Researcher: The target is a type II toxin-antitoxin system RelE/ParE family toxin from Bacteroides.

Target sequence: MVKNISYTAEFTAEFKRLKKKYRSLEDDFLQLLKSLSENPIQGNSLPLQMRKVRMGIKSKGKGTRGGARVIIRYSIVDDILRFIYIYDKSEMGNVSTDFLSAILKEVDN

Starting minibinder: SEELRRKQIEDAAKLALLQLSFNVFAAEYLDGNEGLTVEDMEKHQPKKAKKYGLNTPEAKEKFKKMLKNQKKEFKEVIKEHKKRKAQ

Modeller: Every structure and binding effect here is computed, not measured.

Researcher: What does L17H/E73S do to the binder?

Modeller: It is predicted to bind worse. In helix 1, histidine keeps leucine's contact with target L30 and hydrogen-bonds to target E26's backbone. In helix 3, serine loses glutamate's contact with target Y7 and its salt bridge to target R82. The binder also shifts, and either change could be responsible.

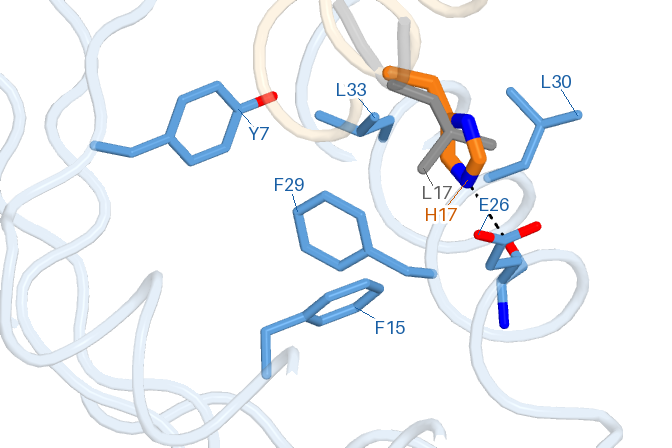
L17H near target E26, L30 and L33, with the old side chain gray, the new one orange and target residues blue. In every panel, a dashed line is a polar contact in that particular model; only those that persist from model to model count as bonds in the text.

Researcher: And K14Q/R84P?

Modeller: This mutant is predicted to bind worse. Position 14 in helix 1 settles closer against target L30, but replacing R84 in helix 3 removes packing against target A13 and a salt bridge to target E14. Proline may also fray the helix.

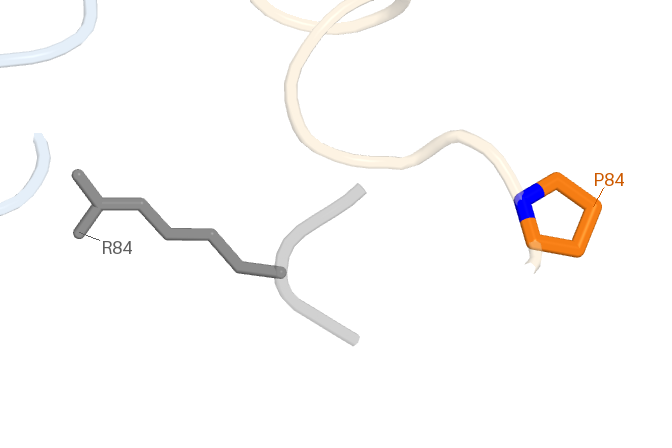
R84P, with the old binder laid onto the new pose and no target residue close enough to draw.

Researcher: What about L20K/Y52L?

Modeller: Predicted binding is far worse, and the binder cannot be placed reliably. Its L20, in helix 1, normally nestles among target Y7, F11, T12, F15 and F29, while its loop residue Y52 only grazes target E26. Burying a charge in that aromatic pocket is the likely problem.

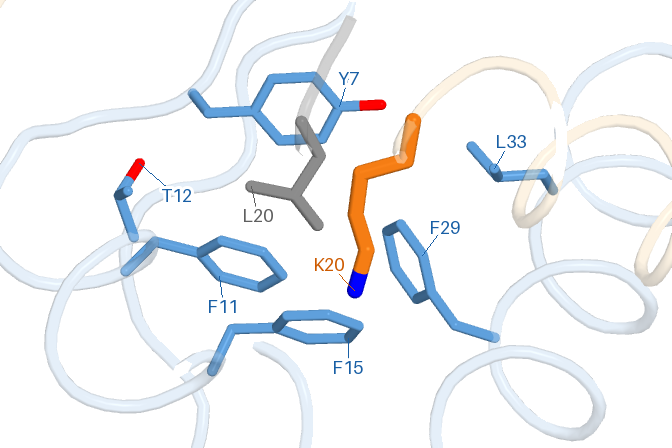
L20K laid onto the earlier pose, among target Y7, F11, F15 and F29.

Researcher: How does S21R/Y52H/E80M fare?

Modeller: It is predicted to bind about the same, so the start remains the working design. In helix 1, arginine turns serine's hydrogen bond to target E26 into a salt bridge. Binder H52 makes no lasting contact, and M80 in helix 3 gives up both packing against target A9 and possible repulsion from target E10. The binder shifts and loses its salt bridge to target K34, so gains and losses may cancel.

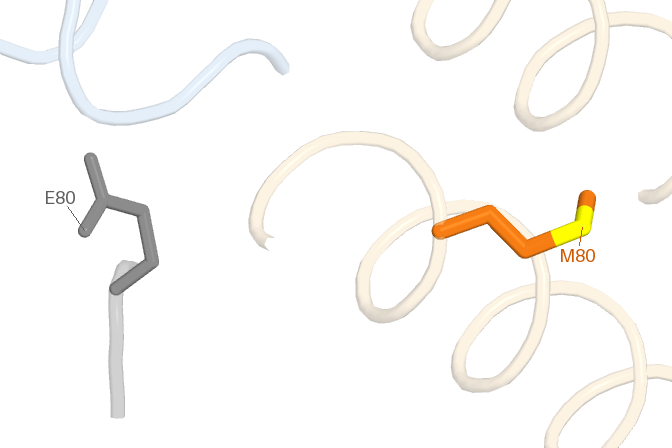
E80M, with the old binder laid onto the new pose and no target residue within drawing distance.

Researcher: And L20A/E28R?

Modeller: That is predicted to bind far worse, with no dependable placement. Alanine probably leaves the aromatic pocket underfilled. Further along helix 1, E28 normally pairs with target K16, which arginine would tend to repel.

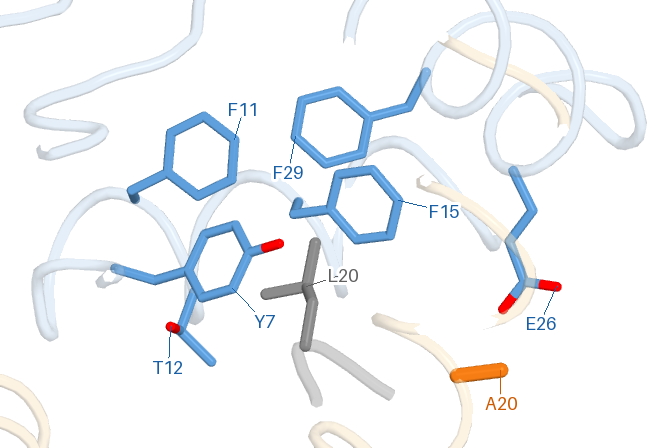
L20A laid onto the earlier pose, among target Y7, F11, F15 and F29.

Researcher: What happens with A13V/V77K?

Modeller: Predicted binding is far worse, and the binder's position is again uncertain. Its A13, in helix 1, lies against target L33 and K34, where branched valine may not fit. Its V77, in helix 3, covers target A9 and T12, a patch that may not welcome a charge.

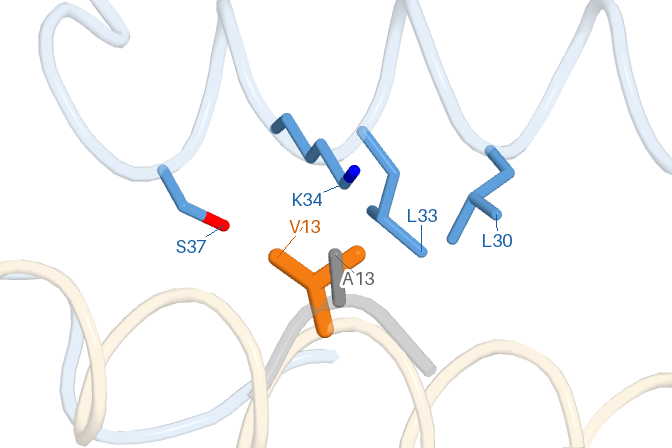
A13V beside target L30, L33, K34 and S37.

Researcher: And L20Y/Q70S?

Modeller: The pair is predicted to bind far worse. Tyrosine hydrogen-bonds to target K16's backbone but loses leucine's contacts with target F11 and F29, suggesting that it fits the pocket poorly. In helix 3, serine loses glutamine's faint contact with target I5 and S6.

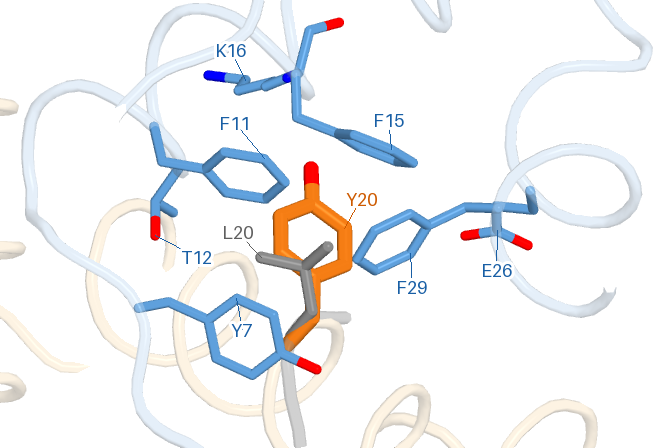
L20Y among target Y7, F11, F15, K16 and F29.

Researcher: How about Q8E/E28D/E73D?

Modeller: Predicted binding is essentially unchanged, and the changes are not kept. Position 8 in helix 1 still brushes target M1. The shorter aspartates lose some packing but preserve the salt bridges to target K16 and R82, so charge may matter more than length here.

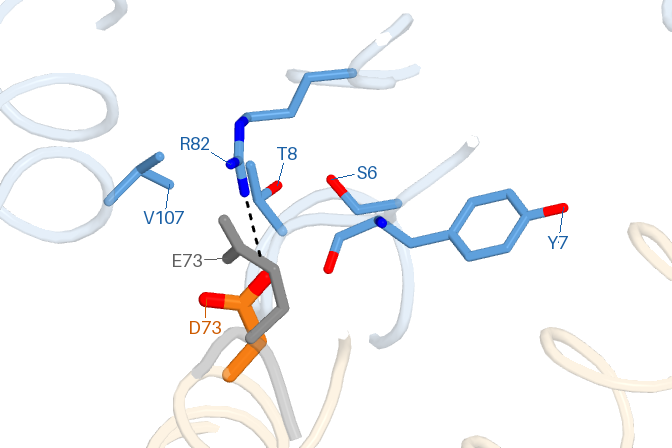
E73D near target S6, Y7 and R82.

Researcher: And Y52L/Q70N?

Modeller: This mutant is predicted to bind better and becomes the working design. Leucine drops tyrosine's light contact with target E26, and asparagine only skims target I5. The salt bridge from binder E28 to target K16 also disappears, so the contacts do not explain the gain.

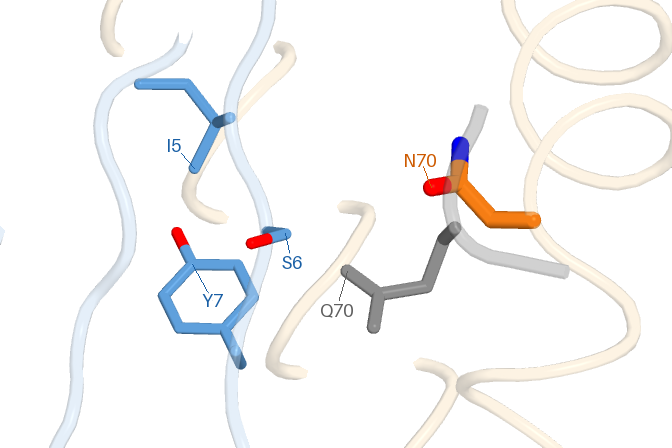
Q70N beside target I5, S6 and Y7.

Researcher: From there, what does A16E/E76Y/R84H do?

Modeller: It is predicted to bind far worse. Position 16 in helix 1 keeps its backbone hydrogen bond to target Y7, but now puts a charge against nonpolar target I5 and L33, probably at a cost. In helix 3, Y76 gains hydrogen bonds to target E10 and E106, while H84 loses the salt bridge to target E14.

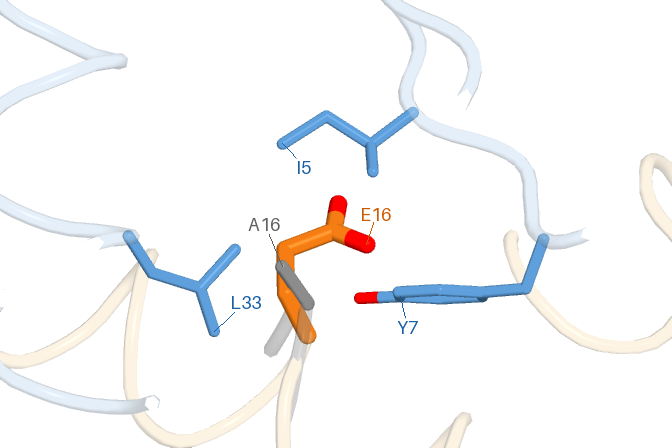
A16E among target I5, Y7 and L33.

Researcher: And L17A/K72Y?

Modeller: The prediction is for worse binding. Leucine rests against target L30, which the smaller alanine scarcely reaches. In helix 3, tyrosine loses lysine's hydrogen bond to target N109's backbone. Either loss could matter.

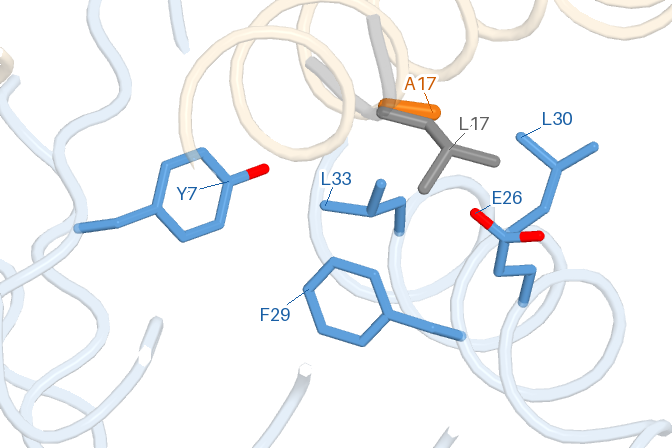
L17A near target Y7, L30 and L33.

Researcher: What about Q8L/V77Y/R84F?

Modeller: That mutant is predicted to bind far worse. Leucine keeps the contact with target M1, and tyrosine covers target A9 as well as T12. However, phenylalanine loses arginine's hold on target A13 and E14, and binder E73 lets go of target Y7. Extra bulk may disturb how helix 3 sits.

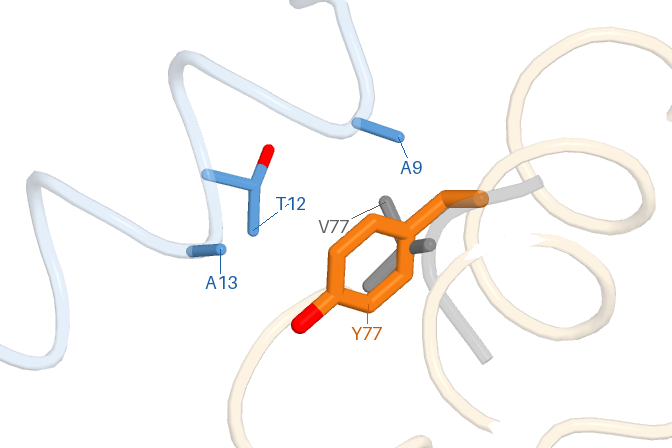
V77Y beside target A9, T12 and A13.

Researcher: And K72R/E76W?

Modeller: Binding is predicted to be far worse. Tryptophan spreads over target T8, A9 and E106, where glutamate only grazed A9, but arginine loses the hydrogen bond to target N109. Binder E73 and V77 also part from target Y7 and T12, so the large ring may gain contact at its neighbours' expense.

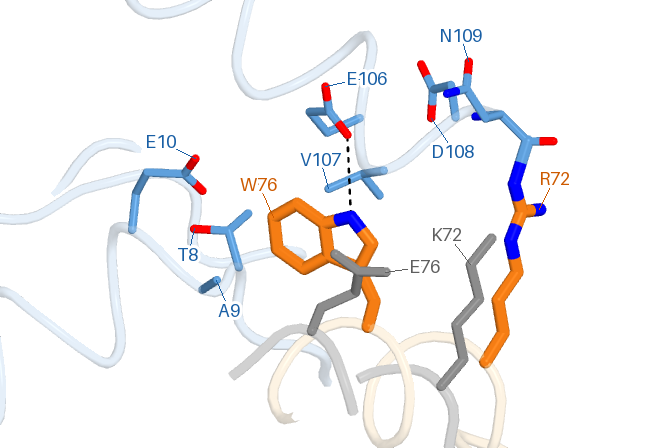
E76W and K72R near target T8, A9, E106 and N109.

Researcher: How does R5V/R84K compare?

Modeller: It is predicted to bind worse. Valine, early in helix 1, removes the salt bridge to target E38. Lysine stays positive yet fails to pair with target E14, perhaps because it lacks arginine's reach.

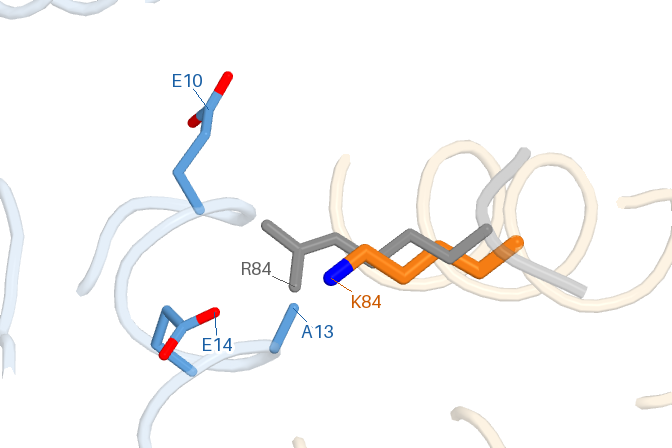
R84K near target E10, A13 and E14.

Researcher: And A16S/R84K?

Modeller: This too is predicted to bind worse. Serine keeps alanine's contacts, though it brings a hydroxyl beside nonpolar target I5 and L33. Lysine again misses the salt bridge to target E14, a plausible shared cause.

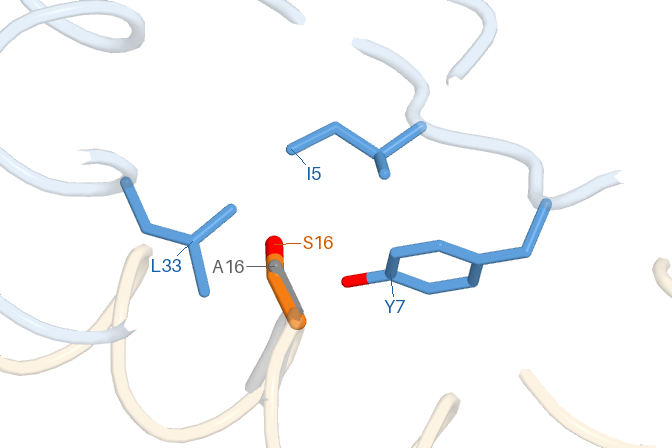
A16S among target I5, Y7 and L33.

Researcher: What does R5K/N23F/R84F give?

Modeller: Worse predicted binding. The salt bridges to target E38 and E14 vanish with the arginines. In helix 1, phenylalanine only brushes target Y7 and T12, as asparagine does, so it seems to offer little in return.

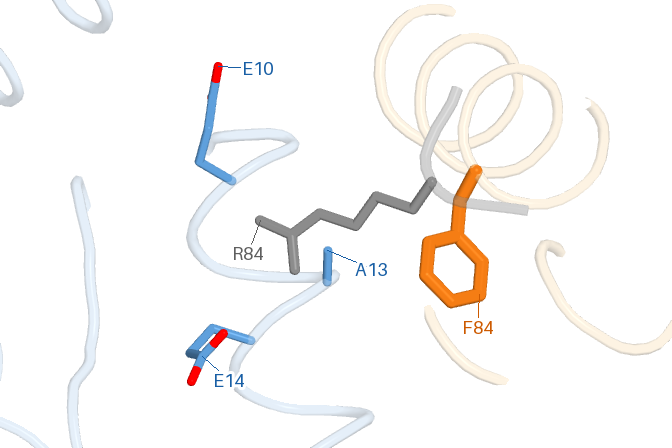
R84F near target E10, A13 and E14.

Researcher: And K72R/E73K?

Modeller: The pair is predicted to bind far worse. Position 72 loses its hydrogen bond to target N109, while position 73 loses its packing against target S6 and Y7 and its hydrogen bond to Y7's backbone. Reversing the charge near target R82 may add to the cost.

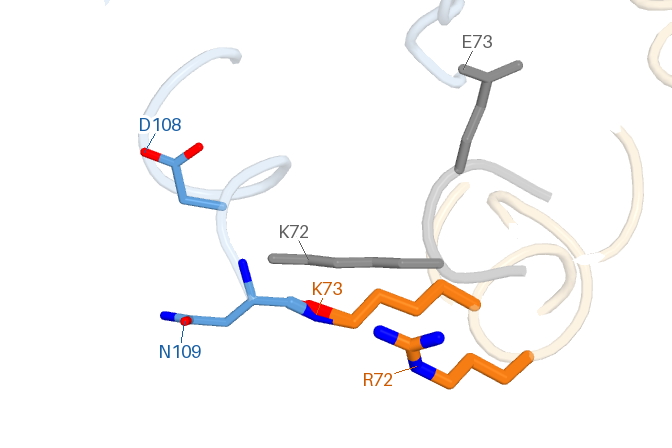
E73K and K72R with target D108 and N109, the old binder laid onto the new pose.

Researcher: What about K48E/L52Y/G53P?

Modeller: It is predicted to bind far better and becomes the working design. The restored loop tyrosine now hydrogen-bonds to target D27 and lies against target L30, whereas leucine had no lasting contact. Binder E28 also regains its salt bridge to target K16. The proline does not engage the target, but may stiffen the loop and position the tyrosine. In helix 2, K48E escapes a like charge at target K19, yet trades a salt bridge with target E26 for possible repulsion. No single change can take the credit.

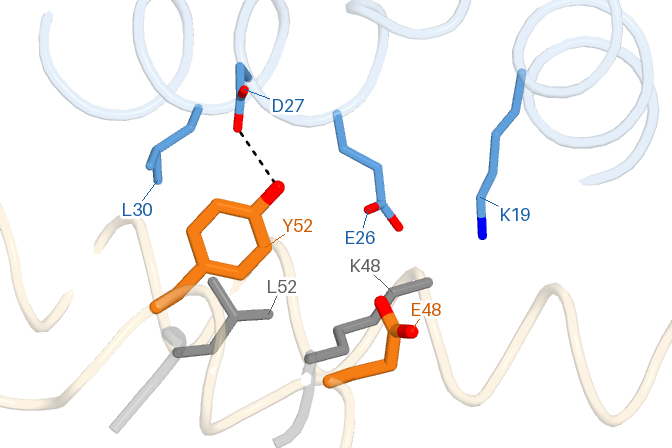
K48E and L52Y near target K19, E26, D27 and L30.

Researcher: And E48L/N55Q/N69E?

Modeller: Predicted binding stays about level, so the working design stands. Leucine removes the like charge beside target E26 and makes only glancing contact. Binder positions 55, in the loop, and 69, in helix 3, have no lasting contact before or after. This suggests that glutamate at 48 is not essential.

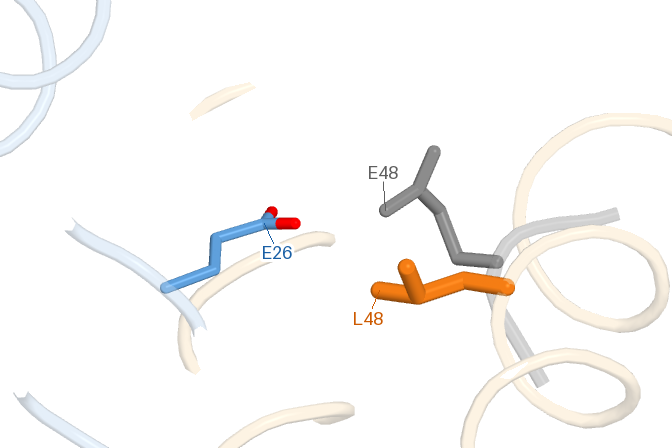
E48L beside target E26.

Researcher: Which design is best overall?

Modeller: The one carrying K48E/G53P/Q70N, with Y52 restored. It is predicted to bind far better than the start, with a confidently modelled interface.

Final sequence: SEELRRKQIEDAAKLALLQLSFNVFAAEYLDGNEGLTVEDMEKHQPKEAKKYPLNTPEAKEKFKKMLKNNKKEFKEVIKEHKKRKAQ

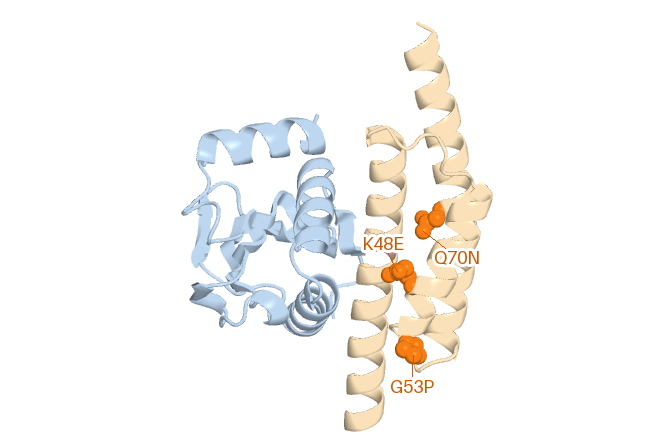
The final complex, with the target pale blue, the binder pale orange and side chains that differ from the start as orange spheres.

Researcher: What does this target want from a binder?

Modeller: The predictions favor a closely fitting nonpolar face on helix 1, though changes always come in groups, so each preference is an inference. Binder L20 fills the pocket of target Y7, F11, F15 and F29. Small alanines at 13 and 16 fit against target L33, with the backbone at 16 hydrogen-bonding to target Y7. Binder I9 and L17 extend that face over target K34, E38 and L30.

Around this core, the predictions favor acidic binder residues at 28 and 31 facing target K16, and a loop tyrosine at 52, followed by proline, reaching target D27 and L30. They also favor keeping binder K72, R84, V77 and an acid at 73, although these are not among the final model's steady contacts.

They disfavor a charged, tiny or bulky residue at binder position 20, polar residues at 16, and large aromatics at 76 or 77. Added contacts alone are a poor guide, since several mutants gain them and are still predicted to bind worse.